Minibinder variants against a Deinococcus GntR family transcriptional regulator

Target sequence: MKGGFPLLQPIASARVVDVVRDQLRSAILAGELAPGSRLSVPELARQLGVSRSPVREAVLLLVGEGLAVEQSRRGVEVARLELSDVLELYELRIALESVAARSAAERMSGSDLAALRGVLDAQGAAAVGDAGSFRELDLRFHEIVTQTCGNARLARHAAMLAREMRLARPLMVGEPWHLRQSHEEHRTIERALRQRDGPAAENAMREHLSRVSQSVRNRHSPKP

Starting binder sequence: ELTEDEIIRRKKAQEFLKLLKKFKKTGNQKAFKELFDIYGKFADPPSSFKEFIKELEELKKKHQ

Computed backbone of the complex, before any changes:
Amino acid sequence: MKGGFPLLQPIASARVVDVVRDQLRSAILAGELAPGSRLSVPELARQLGVSRSPVREAVLLLVGEGLAVEQSRRGVEVARLELSDVLELYELRIALESVAARSAAERMSGSDLAALRGVLDAQGAAAVGDAGSFRELDLRFHEIVTQTCGNARLARHAAMLAREMRLARPLMVGEPWHLRQSHEEHRTIERALRQRDGPAAENAMREHLSRVSQSVRNRHSPKP
Amino acid sequence: ELTEDEIIRRKKAQEFLKLLKKFKKTGNQKAFKELFDIYGKFADPPSSFKEFIKELEELKKKHQ
């Protein structure tokens, strides 16, 4: 080894690779680059106005991050979650977010509760047929609860699961009756939080996430 | 049947959703975060509806 690294120097400017990777990551997580869609280096380079080399490198970095998958002779595709992956994500969410809701009941500020109510108002309006907006508000609802629970490690892991849940969009149930049921369940959670009832908030969150998980399973599984 | 506070909350939610839909189509995650921050600050009914709309218009111009 020619030497250790006792002092590392900062890089003076951002690299084109990092800019390309960040744009692609945002598009994947926003759902604009759909799970399973092809990440064609030539087409991306053309659209982004850059050469192919930094695009190829950025795409490979996304493979390393798990947001893309290298397929045999078909190149690289946006990662696609299977039913079992989504069900595993819900198992973790149930465990973490139920505990978060219990703790948040004792810790949320008045302004936190007001923000949560605003999300519910907007969800009510979106439930009549705007599944995309409803899903963004759903992610925000759960984020407020986990960010206000007072456990920073829990919040960090929940945020990571929330990013993975964005890849689950093709498997999620979006019919108006499902959205209305989720909205009513969110109102039950909010009521428990506003009343400072930790055990009720925990139970309401657990039941909500369990029902949603079962709906996803039923939608995509052969019946027993 | 609706109280004055409930009417104001409904109006704020409707204006918020218009902009949310616009930013969703563009995929602008920074705009999403800023939009949610503004909405949270003005969610309490005593907050001025006119100031809320002003903040939304400035956000829209910023991310054109």
């Amino acid at each position: 080894m020619k030497g250790g690294f006792p002092l590392l120097q900062p890089i003076a400017s951002a690299r084109v690779v990092d800019v390309v990777r960040d744009q692609l990551r945002s598009a994947i997580l926003a759902g604009e680059l759909a799970p399973g869609s092809r990440l064609s280096v030539p087409e991306l380079a053309r659209q982004l106005g850059v050469s192919r080399s930094p695009v190829r490198e950025a795409v490979l970095l996304l493979v390393g991050e798990g947001l893309a998958v290298e397929q045999s002779r078909r190149g690289v595709e946006v990662a696609r979650l299977e039913l079992s992956d989504v069900l595993e994500l819900y198992e973790l969410r149930i465990a973490l977010e139920s505990v978060a809701a219990r703790s948040a009941a004792e810790r949320m500020s008045g302004s936190d509760l007001a923000a949560l109510r605003g999300v519910l108002d907007a969800q009510g309006a979106a439930a009549v047929g705007d599944a995309g907006s409803f899903r963004e508000l759903d992610l925000r609802f759960h984020e407020i609860v986990t960010q206000t629970c007072g456990n920073a490690r829990l919040a960090r892991h929940a945020a990571m699961l929330a990013r993975e849940m964005r890849l689950a969009r093709p498997l999620m149930v979006g019919e108006p009756w499902h959205l209305r049921q989720s909205h009513e369940e969110h109102r039950t959670i909010e009521r428990a939080l506003r009343q400072r009832d930790g055990p009720a908030a925990e139970n309401a969150m657990r039941e909500h996430l369990s029902r949603v998980s079962q709906s996803v399973r039923n939608r995509h599984s052969p019946k027993p | 049947e609706l109280t004055e506070d409930e009417i104001i909350r409904r109006k704020k939610a409707q204006e918020f959703l218009k902009l949310l839909k616009k930013f969703k189509k563009t995929g602008n995650q920074k705009a999403f975060k800023e939009l949610f921050d503004i909405y949270g600050k003005f969610a309490d009914p005593p907050s001025s509806f006119k100031e809320f709309i002003k903040e939304l218009e400035e956000l829209k111009k910023k991310h054109q």

Nothing was measured in an assay: every structure and every effect on binding was predicted by a model.

Trial 1. Binding to the target under K25N and F36D was predicted to be severely impaired relative to the starting design. Phe36, on the binder's second helix, had rested against target Leu137 and Arg140, while Lys25, on the first helix, only grazed target Glu32. The variant could not be placed reliably on the target. Replacing a packed aromatic ring with a small, charged carboxylate seemed the likelier cause, although the two substitutions were not tested separately.

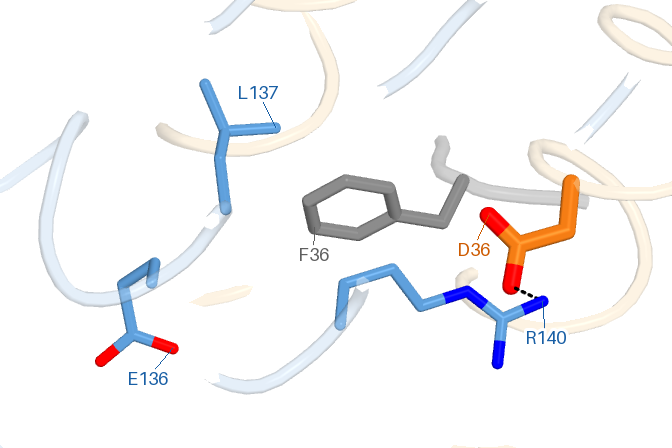
F36D beside target Glu136, Leu137 and Arg140, with the old side chain in gray, the new one in orange and target residues in blue. Dashes in these pictures mark polar contacts in a single prediction; the text goes by what most predictions agree on, which may be fewer bonds.

Trial 2. The expected effect of A13E and F32K on affinity was strongly detrimental. Ala13, on the binder's first helix, had fitted against target Asp121 and Ala122, and Phe32, on the second, against target Glu136. No dependable bound structure emerged for the variant. A glutamate at position 13 may have crowded the site and repelled Asp121, but its share of the loss could not be separated from that of the lysine.

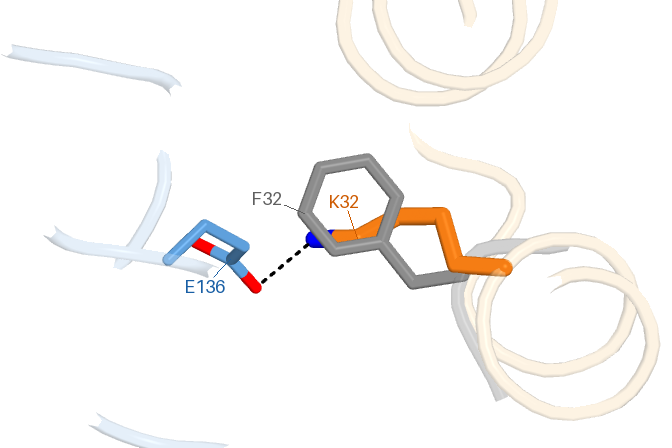
F32K on the binder, next to target Glu136.

Trial 3. K24I probably impaired binding a great deal, according to the model. Binder Lys24, late in the first helix, had lain against target Gly132, and with isoleucine there the binding mode became uncertain. Target Asp130 and Glu136 were nearby, so a flexible, positively charged side chain plausibly suited this acidic patch better than a branched hydrocarbon.

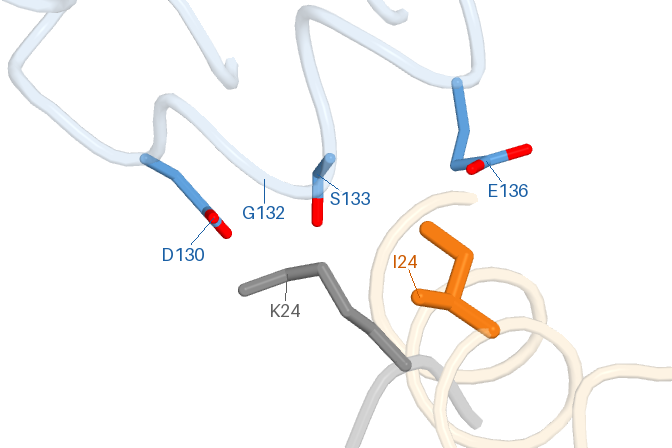
K24I with target Asp130, Gly132, Ser133 and Glu136.

Trial 4. Under F36Y, modelled binding to the target was greatly impaired. The substitution added only a hydroxyl to the binder ring that met target Leu137 and Arg140, yet the model no longer settled on a complex. The site may have had little room at the tip of the ring, or no partner to compensate a polar group for the water it gave up.

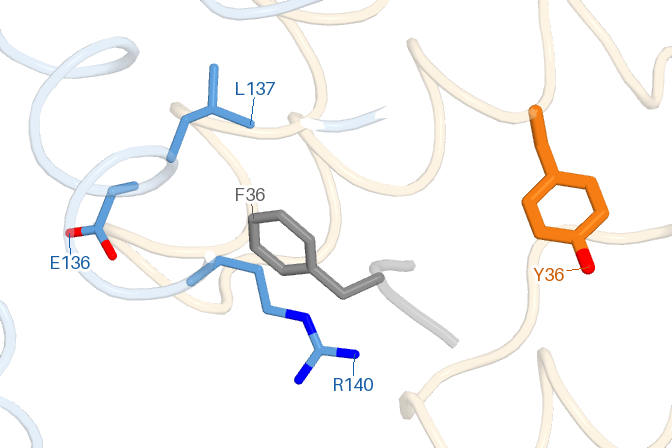
F36Y overlaid on the earlier design's pose, near target Glu136, Leu137 and Arg140.

Trial 5. For Y39K, the predicted effect on affinity was highly detrimental. Tyr39, on the binder's second helix, had done two jobs: it covered target Gly118 and Ala122, and it formed a hydrogen bond to the Gly118 backbone. The lysine variant had no trustworthy placement. Small residues leave a helix surface open to a flat ring, and lysine presumably could not reproduce that combination of packing and hydrogen bonding.

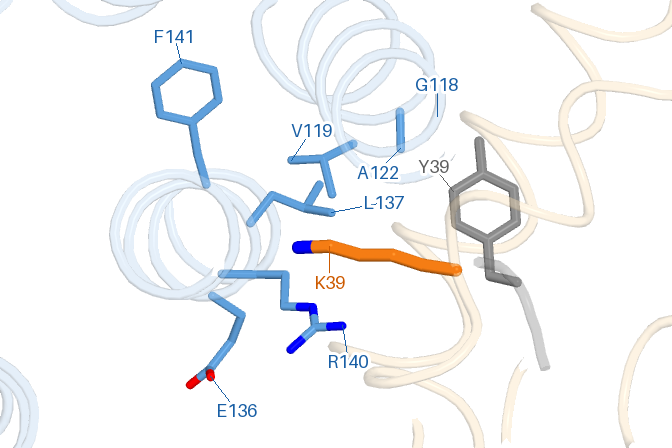
Y39K superimposed on the earlier design's pose, among target residues including Gly118, Ala122 and Leu137.

Trial 6. R9Q with F16R probably weakened binding sharply, as modelled. On the binder's first helix, Arg9 had formed a salt bridge with target Asp121 while also lying against the like-charged Arg117, and Phe16 had spanned target Ala122 and Leu137. The variant's position on the target was unresolved. Losing the salt bridge, putting a charge into a nonpolar patch, or both could have been responsible.

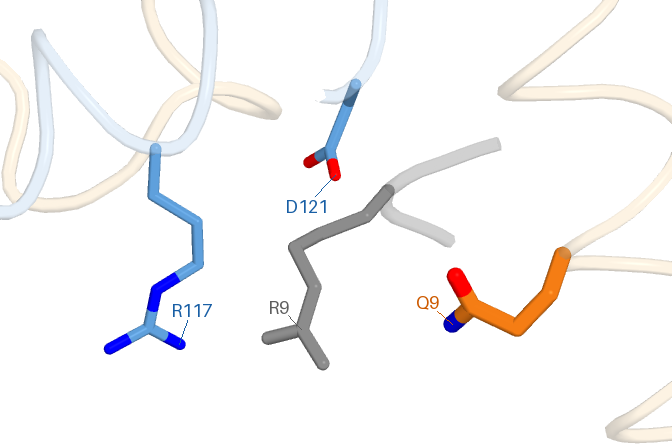
R9Q laid onto the earlier design's pose, with target Arg117 and Asp121.

Trial 7. Binding under A43F was computed to be badly impaired. Binder Ala43, toward the end of the second helix, had sat against target Ala114, and no credible complex was obtained with phenylalanine. Two alanines in contact allow their helices to approach closely, so the large ring may simply not have fitted.

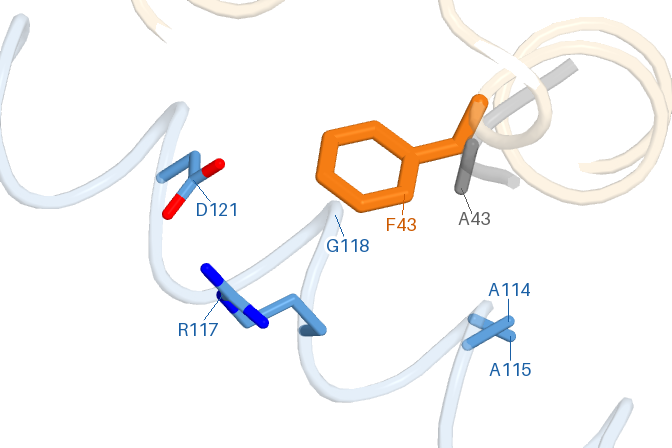
A43F with target Ala114, Ala115, Arg117, Gly118 and Asp121.

Trial 8. The modelled effect of K24R and A43G on affinity was detrimental. Binder Arg24 kept the contact with target Gly132 and added a salt bridge to Asp130, whereas Gly43 retained little of the contact that alanine had made with target Ala114. Removing that methyl group, together with glycine's poor helix propensity, may have outweighed the new charge pair, though a cost from the arginine could not be excluded. The starting design remained the running best.

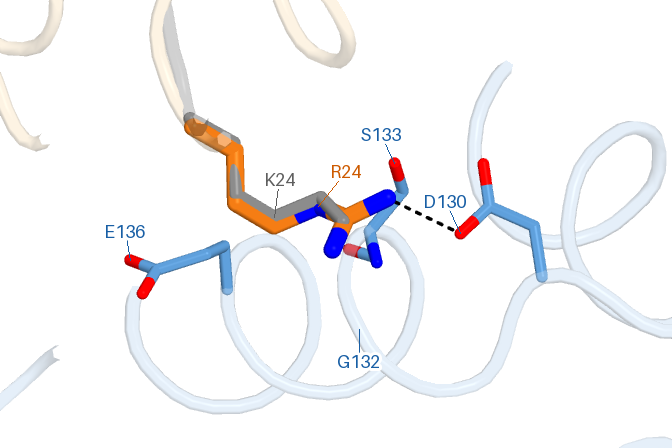
K24R near target Asp130, Gly132, Ser133 and Glu136.

Trial 9. K21R probably improved binding, by the model's prediction. Lys21, on the binder's first helix, had formed a salt bridge with target Asp130, and Arg21 kept the same partner, so the contacts alone did not explain the gain. Arginine's longer reach and its ability to give paired hydrogen bonds to a carboxylate may have helped. K21R was carried forward in the running best.

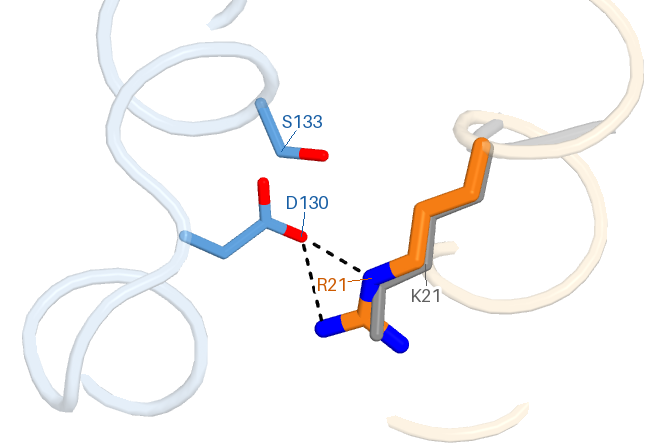
K21R alongside target Asp130 and Ser133.

Trial 10. With G40A and P46S, predicted binding to the target was improved. Gly40, in the binder's second helix, had brushed target Ala115, and Ala40 made similarly faint contact with both Ala115 and Arg140. Binder position 46, in a loop, had no persistent contact as either proline or serine. Alanine may have steadied the helix, or serine may have relaxed the loop, but neither could be credited alone. Both joined K21R in the running best.

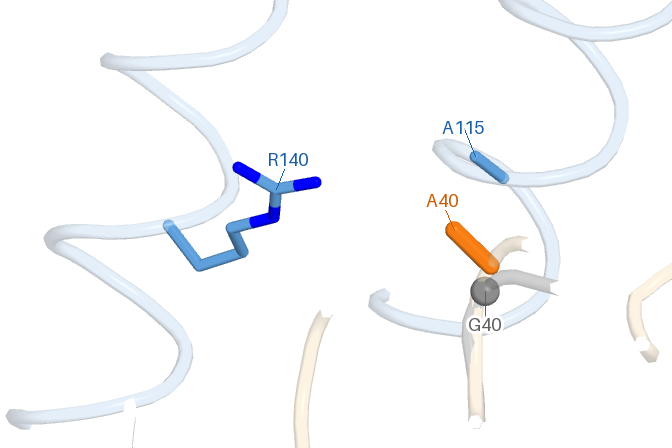
G40A with target Ala115 and Arg140.

Trial 11. For G27S, essentially no effect on affinity was expected. Gly27, in the loop between the binder's first two helices, had made a backbone hydrogen bond to target Ser26, while Ser27 leaned on target Ala30 instead. One small contact apparently offset the loss of another, and the running best kept its glycine.

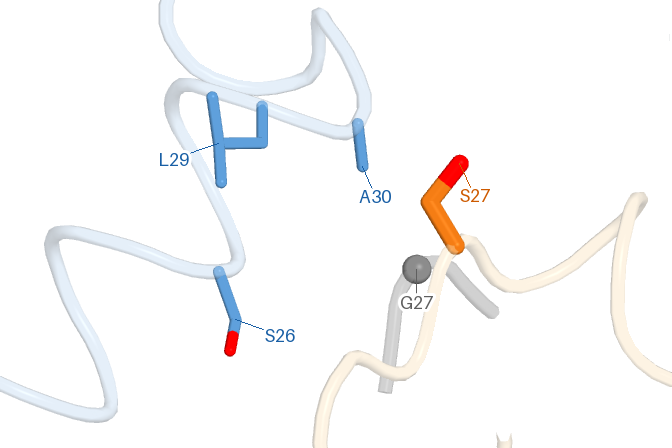
G27S beside target Ser26, Leu29 and Ala30.

Trial 12. K24E and F36H together probably impaired binding severely, in the model's estimate. In the running best, binder Lys24 touched target Gly132 and now also formed a salt bridge with Asp130, while Phe36 still lay on target Leu137 and Arg140. The variant gave no reliable bound arrangement. Glutamate would have turned an attraction into a repulsion, and histidine offered a smaller, more polar ring. Either could have mattered, since both positions had already been sensitive to single substitutions.

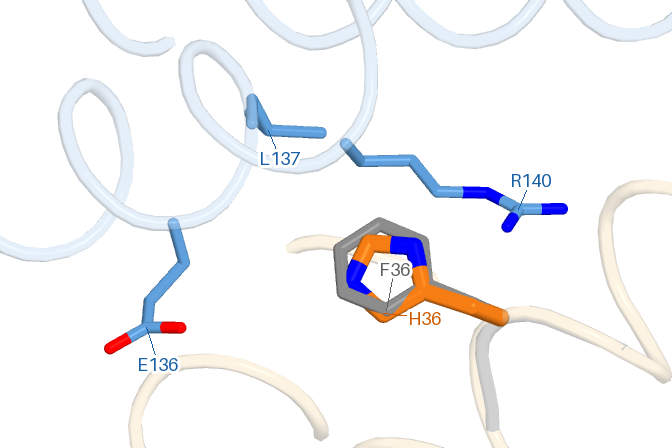
F36H overlaid on the earlier design's pose, with target Glu136, Leu137 and Arg140.

Trial 13. Binding to the target under A13R was predicted to be heavily impaired. The methyl group of binder Ala13 had nestled against target Asp121 and Ala122, and the arginine variant could not be positioned with confidence. Its charge should have complemented Asp121, so size was the more plausible problem. That reading also fitted trial 2, in which the oppositely charged glutamate had been part of an unfavorable pair.

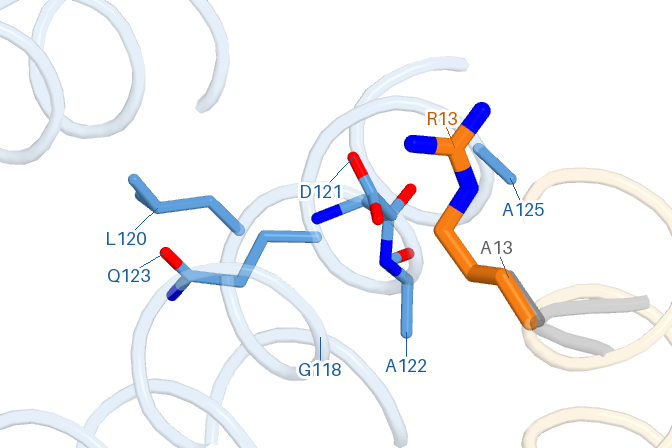
A13R superimposed on the earlier design's pose, near target residues including Asp121, Ala122 and Ala125.

Trial 14. The computed effect of L20Q and F36W on affinity was detrimental. Leu20, on the binder's first helix, had packed against target Ser133, Glu136 and Leu137, all of which Gln20 merely skimmed. Binder Trp36 kept target Arg140 but exchanged Leu137 for Val119 and Ile144. Elsewhere, binder Lys24 gained a hydrogen bond to the backbone of target Gly132 and came near the like charge of target Arg169. Looser packing around Leu137 may have cost more than the new contacts returned, although neither substitution was isolated.

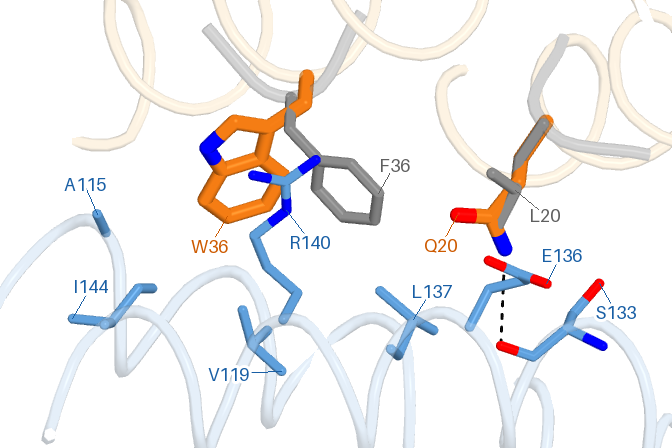
F36W and L20Q among target residues including Val119, Ser133, Leu137, Arg140 and Ile144.

Trial 15. F32Y probably made no difference to binding, as predicted by the model. Binder Tyr32 rested against target Glu136 just as the phenylalanine had. The added hydroxyl that had been so costly at position 36 was tolerated here, which suggested a roomier or more exposed site. The running best was unchanged.

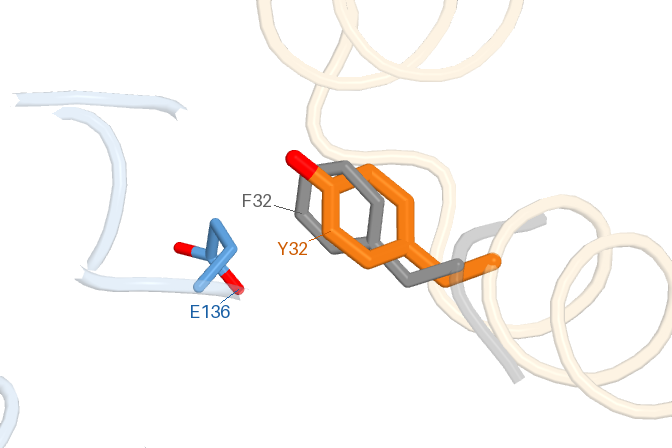
F32Y next to target Glu136.

Trial 16. Under G27N, binding to the target was expected to be preserved. The binder loop gave up its backbone hydrogen bond to target Ser26, and Asn27 settled against target Ala30 and Glu32. As with serine, the loop seemed able to trade one contact for another at little net cost. The substitution was not carried forward.

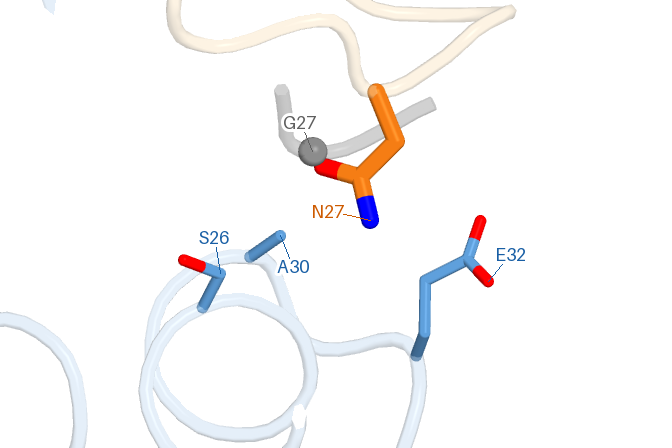
G27N with target Ser26, Ala30 and Glu32.

Trial 17. The predicted effect of F32I on affinity was beneficial. Binder Ile32 made only glancing contact with target Glu136, less than phenylalanine had, but binder Lys24 gained packing against target Ser133 and Glu136. Removing the ring may have made room for the lysine to lie along this acidic stretch, in which case the benefit came through a neighbor. F32I was added to the running best.

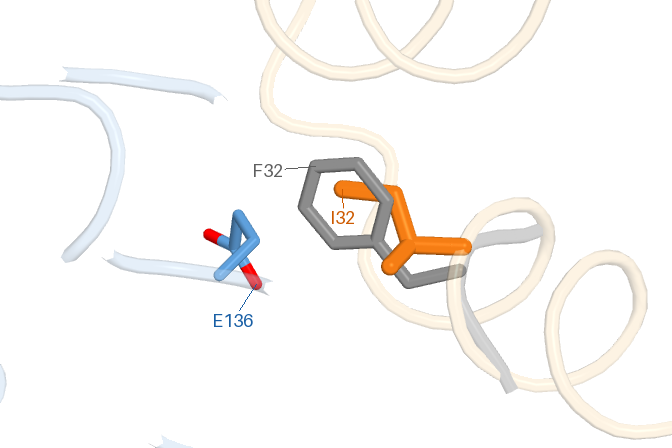
F32I beside target Glu136.

Trial 18. Q29S probably left binding about the same, according to the prediction. Gln29, early in the binder's second helix, had touched target Leu29 and formed a hydrogen bond to target Arg166, whereas Ser29 held no lasting contact. Those interactions apparently contributed little, as often happens when a hydrogen bond competes with water. The running best retained Gln29.

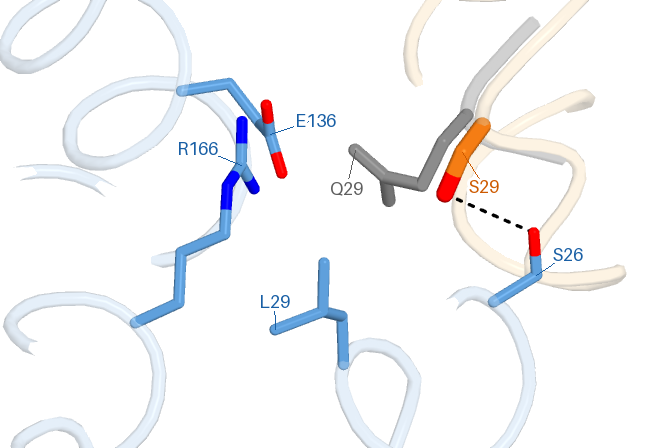
Q29S with target Ser26, Leu29, Glu136 and Arg166.

The overall best design carried K21R, F32I, G40A and P46S. It was predicted to bind far better than the starting design, and its interface was modelled with confidence.

Final binder sequence: ELTEDEIIRRKKAQEFLKLLRKFKKTGNQKAIKELFDIYAKFADPSSSFKEFIKELEELKKKHQ

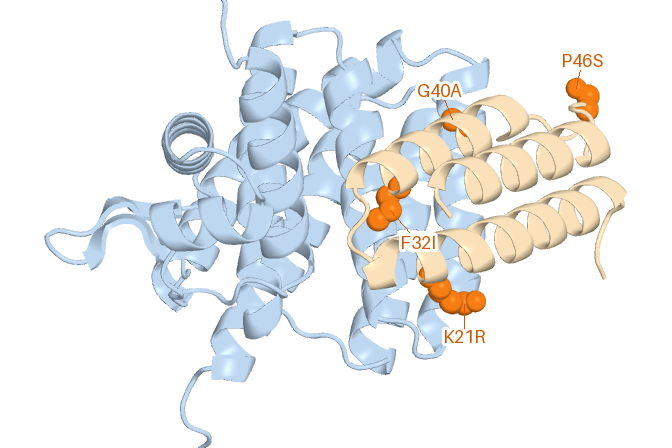
The whole final complex, with the target in pale blue, the binder in pale orange and the side chains that differ from the start as orange spheres.

The predictions favored a binder that laid a closely fitted, mostly nonpolar face across the target helices bearing Ala122 and Leu137. Binder Phe16 spanned those two residues, flanked by Leu17 and Leu20. Phe36 covered target Leu137 and Arg140, and Tyr39 combined packing with a hydrogen bond to the backbone of target Gly118. Single substitutions supported keeping phenylalanine at 36 and tyrosine at 39, while the evidence for 16 and 20 came only from paired changes, and Leu17 was never varied. At binder positions 13 and 43, alanine was strongly preferred to the bulky residues tried.

Around that face, the predictions favored long, positively charged binder side chains near the target's acidic residues: Arg21 at Asp130, Lys24 along Gly132, Ser133 and Glu136, and, less certainly, Arg9 at Asp121. Isoleucine was preferred to an aromatic ring at binder position 32, and Ala40 and Ser46 were favored as a pair. Binder positions 27 and 29 tolerated the small polar replacements tried. The changes to avoid, on these predictions, were added bulk at 13 or 43, loss of the positive charge at 24, and charged or more polar replacements in the packed center, where even one extra hydroxyl on Phe36 was costly.